The binder covers a surface made mostly of loops, with exposed aromatic rings among charged and polar side chains. This surface belongs to a peptidoglycan recognition protein family protein from Clostridioides, and a 71-residue minibinder lays two helices across it.

Target sequence: MVDIIKMLTKKKCYPNKNNAKFIVIHETDNEDKGADAKRHAQALNNGNLEASVHYYVDDKVIYQTLDHKDGAWAVGKSYGTALVAGVTNYNSINIEICVNRDGNYTKARQNAIDLTRKLMKDLNISADKVIRHYDAKKNIVLVRCLIIQNYG

Starting binder: MSKKVEKTYRTLVALVRNLVNTLGSIEAVIARGPSPENLETLRQLVEQFRDTPPLIVKAAAELRKAIEESQ

Structure prediction before any mutation:
Amino acid sequence: MVDIIKMLTKKKCYPNKNNAKFIVIHETDNEDKGADAKRHAQALNNGNLEASVHYYVDDKVIYQTLDHKDGAWAVGKSYGTALVAGVTNYNSINIEICVNRDGNYTKARQNAIDLTRKLMKDLNISADKVIRHYDAKKNIVLVRCLIIQNYG
Amino acid sequence: MSKKVEKTYRTLVALVRNLVNTLGSIEAVIARGPSPENLETLRQLVEQFRDTPPLIVKAAAELRKAIEESQ
């Protein structure tokens, strides 16, 4: 598994509000060259992002941006703002896979899978509590999802 | 508009959207009925709803300050 680099912040979070029961996997909405995990972690720490997650994952490295005990600011589009399977900002670990066009997305996705397996073991989270699909992008309304906003 | 004004405005927008989405999620969970799982989800959402307005007040004050500093 690639290295996990901690660049933790208390910006854009609900401190000490999280009890992780779910892992939610999402994709960034930034295909620009260089929009990798480091760039997103720096942007969050500098106050330049409107949302937050626990991890950013690209094809070379993983950045942890929030302590697991902190609730993320995960806001997104959903049908009727309904949450799937009881997922909230106060019970989830949120992982974003970077989709920058100069990165190897297949490798980035594999790195996110590897991270997810580690977190399932470390946090005692079973596979049925992993929300692995970005059904909002496919407009499939029967989705289980964490609300994660993509800012345009 | 200065970069600091833009950043503080975006923070305020994100928090307001969090609050709106939280209320929508509360309504959706209520519609599902009062199972033990749904009641726990609701407790967490109500707690998040309570926790968000102080952050909005802080973000609004920071935005006001950023506007004053840009003038």

All structures and outcomes here come from computer predictions, with nothing measured in the lab. Each variant mutates the baseline, the best binder so far, and is compared with it.

What happens when R10Q and L45K are made together? The binder's Arg10 rests against the target's Glu50, and its Leu45 against the target's Thr88. The pair is predicted to destabilize the complex severely, leaving no reliable binding pose. Losing a positive charge near Glu50 could hurt, as could putting one in place of a hydrophobic contact, but the effects can't be separated.

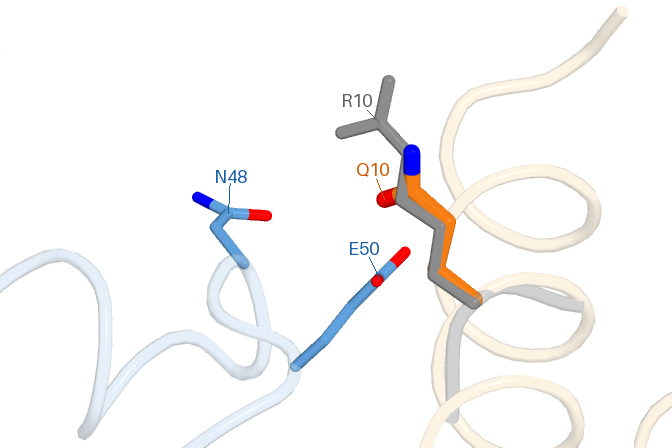
R10Q laid onto the baseline pose near the target's Asn48 and Glu50, with the old side chain gray, the new one orange and target residues blue. The close-ups each come from a single predicted structure, whose polar contacts are dashed; the text goes by what most predictions agree on, which may be fewer bonds.

How does T52S fare? The binder's Thr52 hydrogen-bonds to the target's Tyr14. The prediction is a destabilized complex. Serine keeps a hydroxyl but makes no lasting target contact, so threonine's methyl group may help aim that hydroxyl.

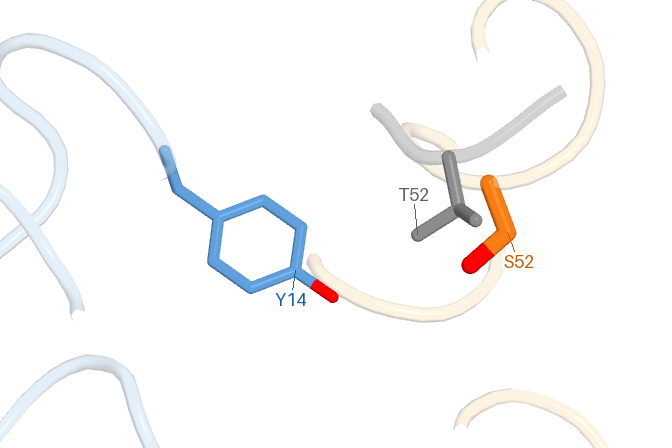
T52S beside the target's Tyr14.

What about D51G? The binder's Asp51 touches the target's Tyr14, forms a salt bridge with its Lys17 and hydrogen-bonds to its Tyr90. This mutation is predicted to destabilize the complex greatly, and the binder's placement becomes uncertain. Glycine removes the side chain behind those interactions and may also loosen the helix.

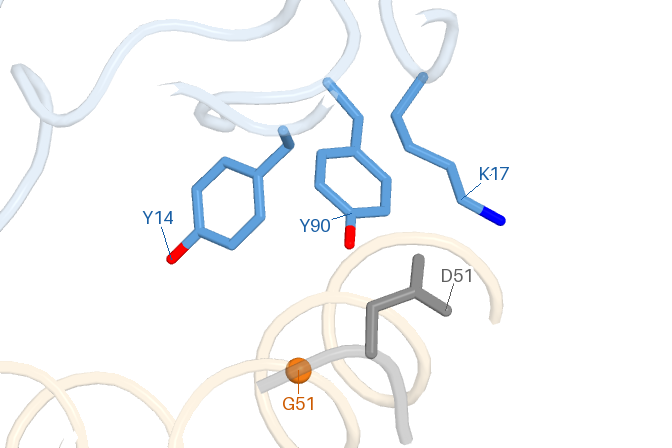
D51G with the target's Tyr14, Lys17 and Tyr90.

What comes of combining N18G and A28I? The binder's Asn18 grazes the target's Tyr14 and Trp73, while its Ala28 has no regular partner. Together they are predicted to destabilize the complex. No clear pose emerges. A mid-helix glycine is a plausible cause, though neither mutation is tested alone.

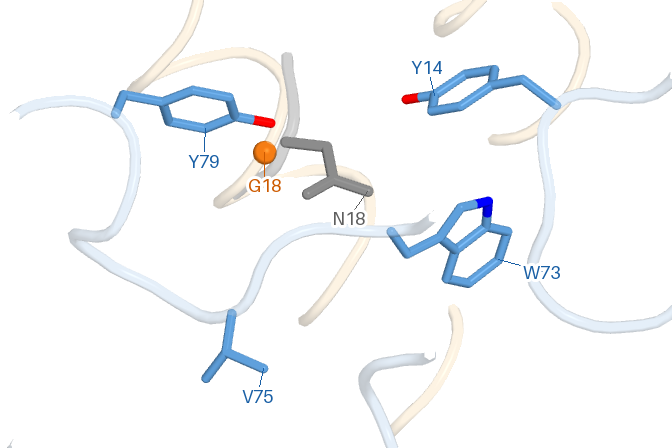
N18G near the target's Tyr14, Trp73, Val75 and Tyr79.

And R17H with T41S? The binder's Arg17 has no consistent target contact, and its Thr41 sits against the target's Gly86. Destabilization is predicted, without a trustworthy pose. Serine may cover Gly86 less well, but the contacts don't show which mutation matters.

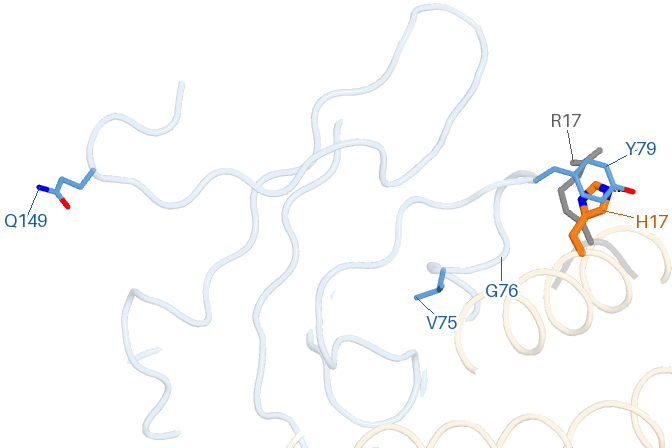
R17H near the target's Val75, Gly76, Tyr79 and Gln149.

What does E37S do? The binder's Glu37 brushes the target's Ala85. Predicted stability is essentially unchanged, so the baseline stays. Serine finds no steady partner, suggesting that this edge position contributes little.

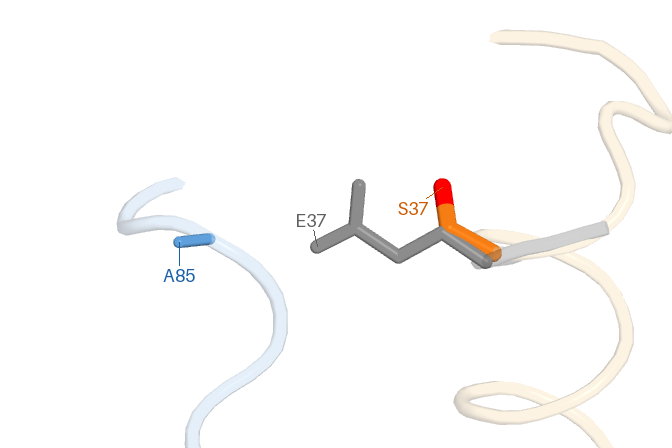
E37S beside the target's Ala85.

How does the interface respond to Q44Y? The binder's Gln44 hydrogen-bonds to the target's Thr88 and Asn91 and lies against its Tyr90 and Asn91. Tyrosine is predicted to destabilize the complex sharply. The binder has no dependable pose, perhaps because the rigid ring is too bulky for this loop.

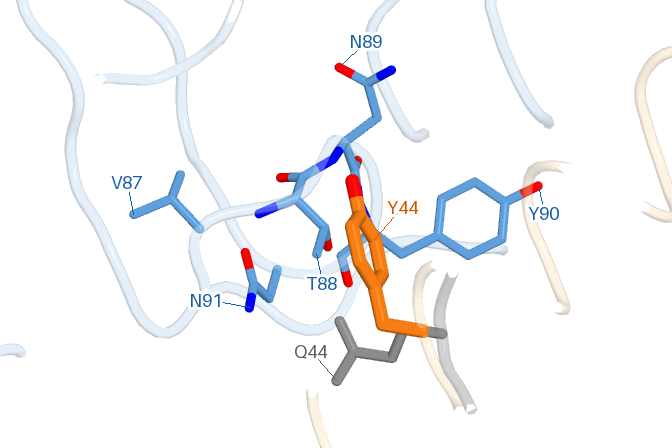
Q44Y laid onto the baseline pose along the target's Val87 to Asn91.

What about Q44M, which replaces the same hydrogen-bonding glutamine? This mutation is predicted to stabilize the complex, and the variant becomes the baseline. Methionine gives up the hydrogen bonds and nestles against the target's Thr88, Tyr90 and Asn91. Taken with the tyrosine result, this suggests that a slim, flexible shape matters more here than polarity.

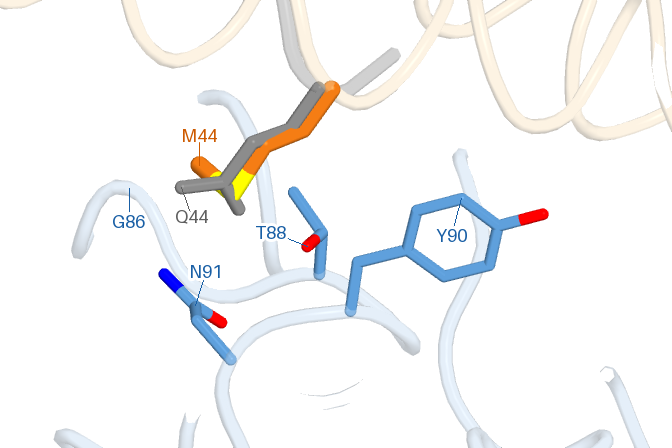
Q44M with the target's Gly86, Thr88, Tyr90 and Asn91.

What follows from N21D? In this baseline, the binder's Asn21 hydrogen-bonds to the target's Ser78. The complex is predicted to be stabilized, and N21D is carried forward. Aspartate bonds to both the side chain and backbone of Ser78 and fits against the target's Gly76 to Ser78. Its carboxylate, a strong hydrogen-bond acceptor, probably suits the donors there.

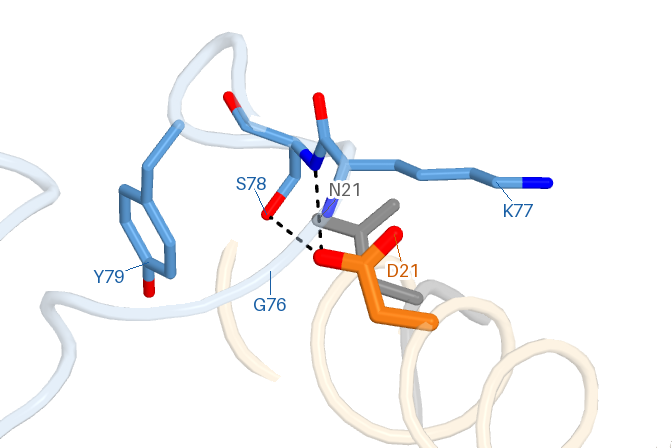
N21D against the target's Gly76, Lys77, Ser78 and Tyr79.

Does A14G change anything? The binder's Ala14 now touches the target's Glu50 and Trp73. Glycine is predicted to stabilize the complex and joins the baseline. Its backbone hydrogen-bonds to the target's Tyr79, while the binder's Arg10 and Val13 gain contacts with the target's Asn48 and Glu50, respectively. Removing the methyl group may let the helix settle closer, outweighing glycine's usual cost in a helix.

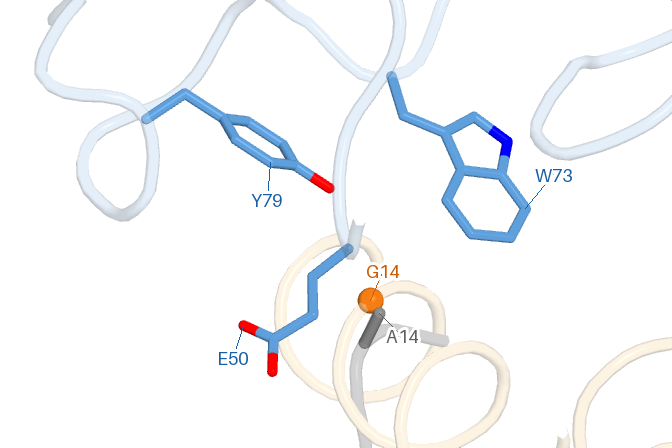
A14G near the target's Glu50, Trp73 and Tyr79.

Where does S25D lead? The binder's Ser25 only skims the target's Leu83. The predicted effect is about neutral, and the mutation is not kept. Aspartate does lean on Leu83, but a charged group probably gains little from a hydrophobic neighbor.

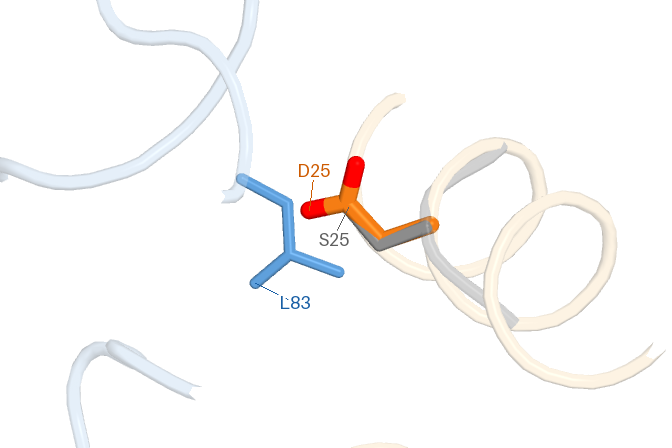
S25D beside the target's Leu83.

How do V29T and L55M work together? The binder's Val29 lightly touches the target's Leu83, and its Leu55 rests on the target's Tyr14. The pair is predicted to stabilize the complex, so both enter the baseline. Thr29 has no persistent contact, Met55 stays on Tyr14, and the binder's Arg32 reaches the target's Ala85. Methionine may mold better to the ring, but neither mutation can take sole credit.

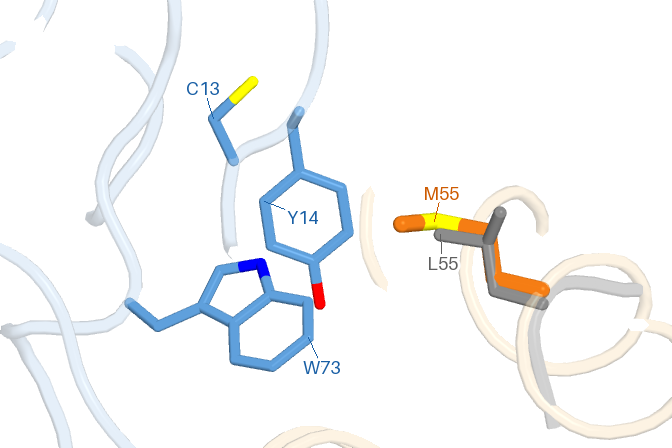
L55M with the target's Cys13, Tyr14 and Trp73.

What is the effect of L15Y? The binder's Leu15 lies against the target's Trp73. Strong destabilization is predicted. Tyrosine still touches Trp73, but the binder's Lys7, Arg10 and Val13 lose their respective contacts with the target's Gly47, Asn48 and Glu50. The larger side chain may pry that end of the helix away.

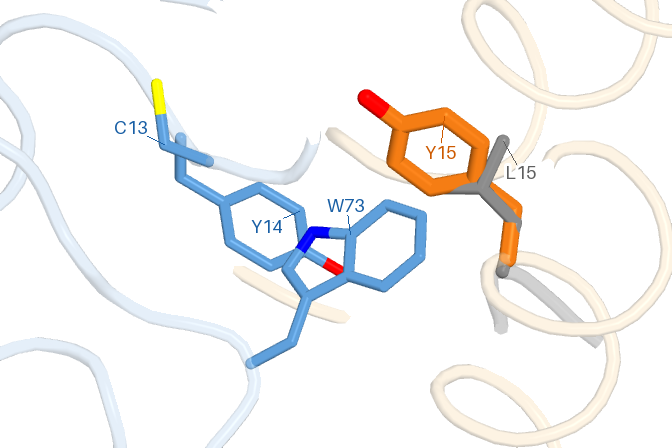
L15Y near the target's Cys13, Tyr14 and Trp73.

How does D21M compare with the baseline? The binder's Asp21 sits along the target's Gly76 to Ser78, hydrogen-bonding to the serine. The swap is predicted to destabilize the complex. Methionine contacts the target's Val75 and Ala82 instead, and the binder's Asn18 trades its bonds to the target's Tyr14 and Tyr79 for one to Asn89. Hydrophobic packing seems a poor substitute for this polar network.

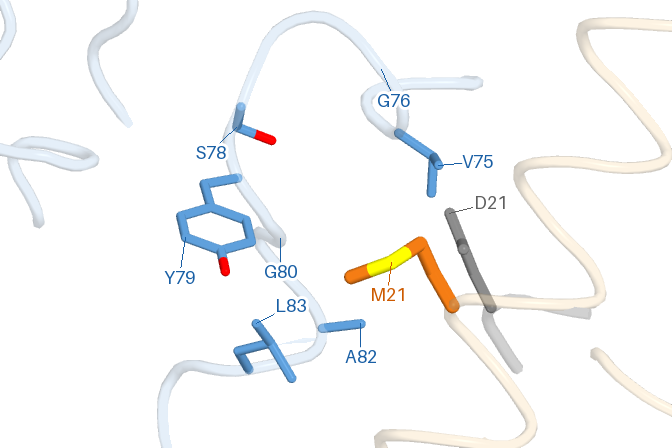
D21M among target residues including Val75, Gly76, Ser78 and Ala82.

What happens with N18W? The binder's Asn18 now hydrogen-bonds to the target's Tyr14 and Tyr79 and touches its Trp73. Tryptophan is predicted to destabilize the complex heavily. It spreads across the target's Trp73, Ala74, Val75 and Tyr79 and bonds to the backbone of its Glu50, yet both tyrosine hydrogen bonds disappear. Its bulk probably disturbs the surrounding fit more than the added contacts repay.

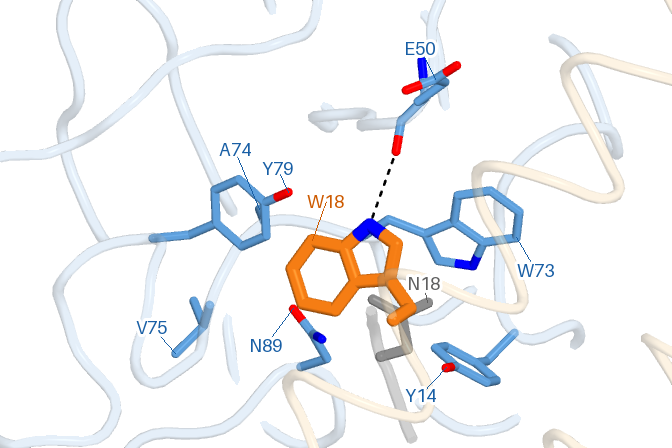
N18W among target residues including Tyr14, Glu50, Trp73 and Tyr79.

What do L45N and D51N do as a pair? The binder's Leu45 contacts the target's Thr88, and its Asp51 engages the target's Tyr14, Lys17 and Tyr90. The complex is predicted to be greatly destabilized, with no convincing pose. Losing hydrophobic packing, the salt bridge to Lys17, or both could be responsible.

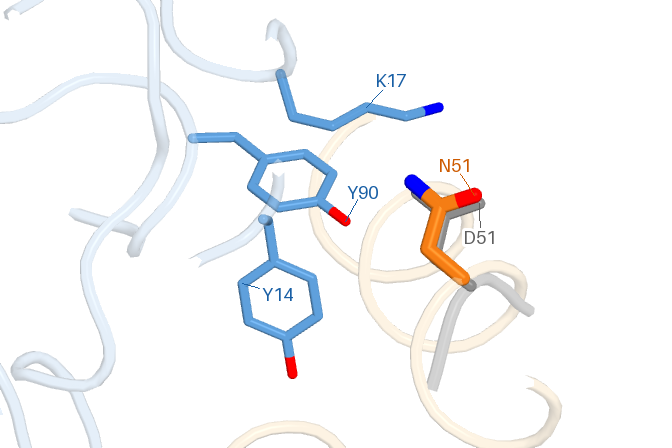
D51N laid onto the baseline pose by the target's Tyr14, Lys17 and Tyr90.

The best design carries A14G, N21D, V29T, Q44M and L55M. It is predicted to form a far more stable complex than the starting binder, with a confidently modelled interface.

Final binder: MSKKVEKTYRTLVGLVRNLVDTLGSIEATIARGPSPENLETLRMLVEQFRDTPPMIVKAAAELRKAIEESQ

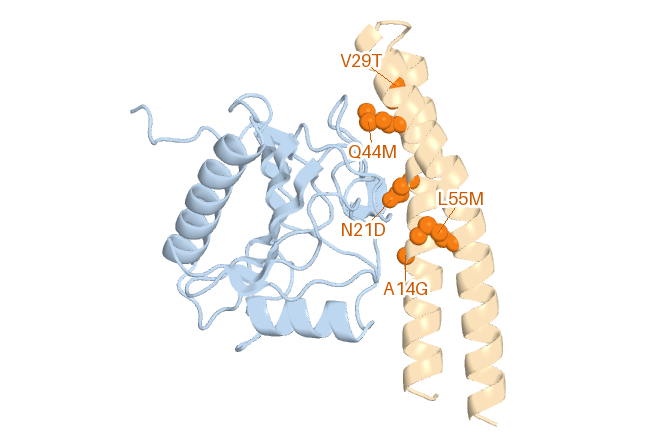
The final complex, with the target pale blue, the binder pale orange and side chains that differ from the start as orange spheres.

On the binder's first helix, the predictions favor a close fit: glycine at 14, leucine at 15 against the target's Trp73, asparagine at 18 bonding to its Tyr14 and Tyr79, and aspartate at 21 for its Ser78. On the second helix, they favor methionine at 44 along the target's Thr88 and Asn91, aspartate at 51 for its Lys17 and Tyr90, and threonine at 52 for its Tyr14. Leucine at 45 and methionine at 55 also look suitable, though that evidence comes only from paired mutations.

Binder positions 25 and 37 appear tolerant of the changes tried. The predictions argue against bulky aromatics at 15, 18 and 44, against methionine at 21, and against giving up the carboxylate at 51.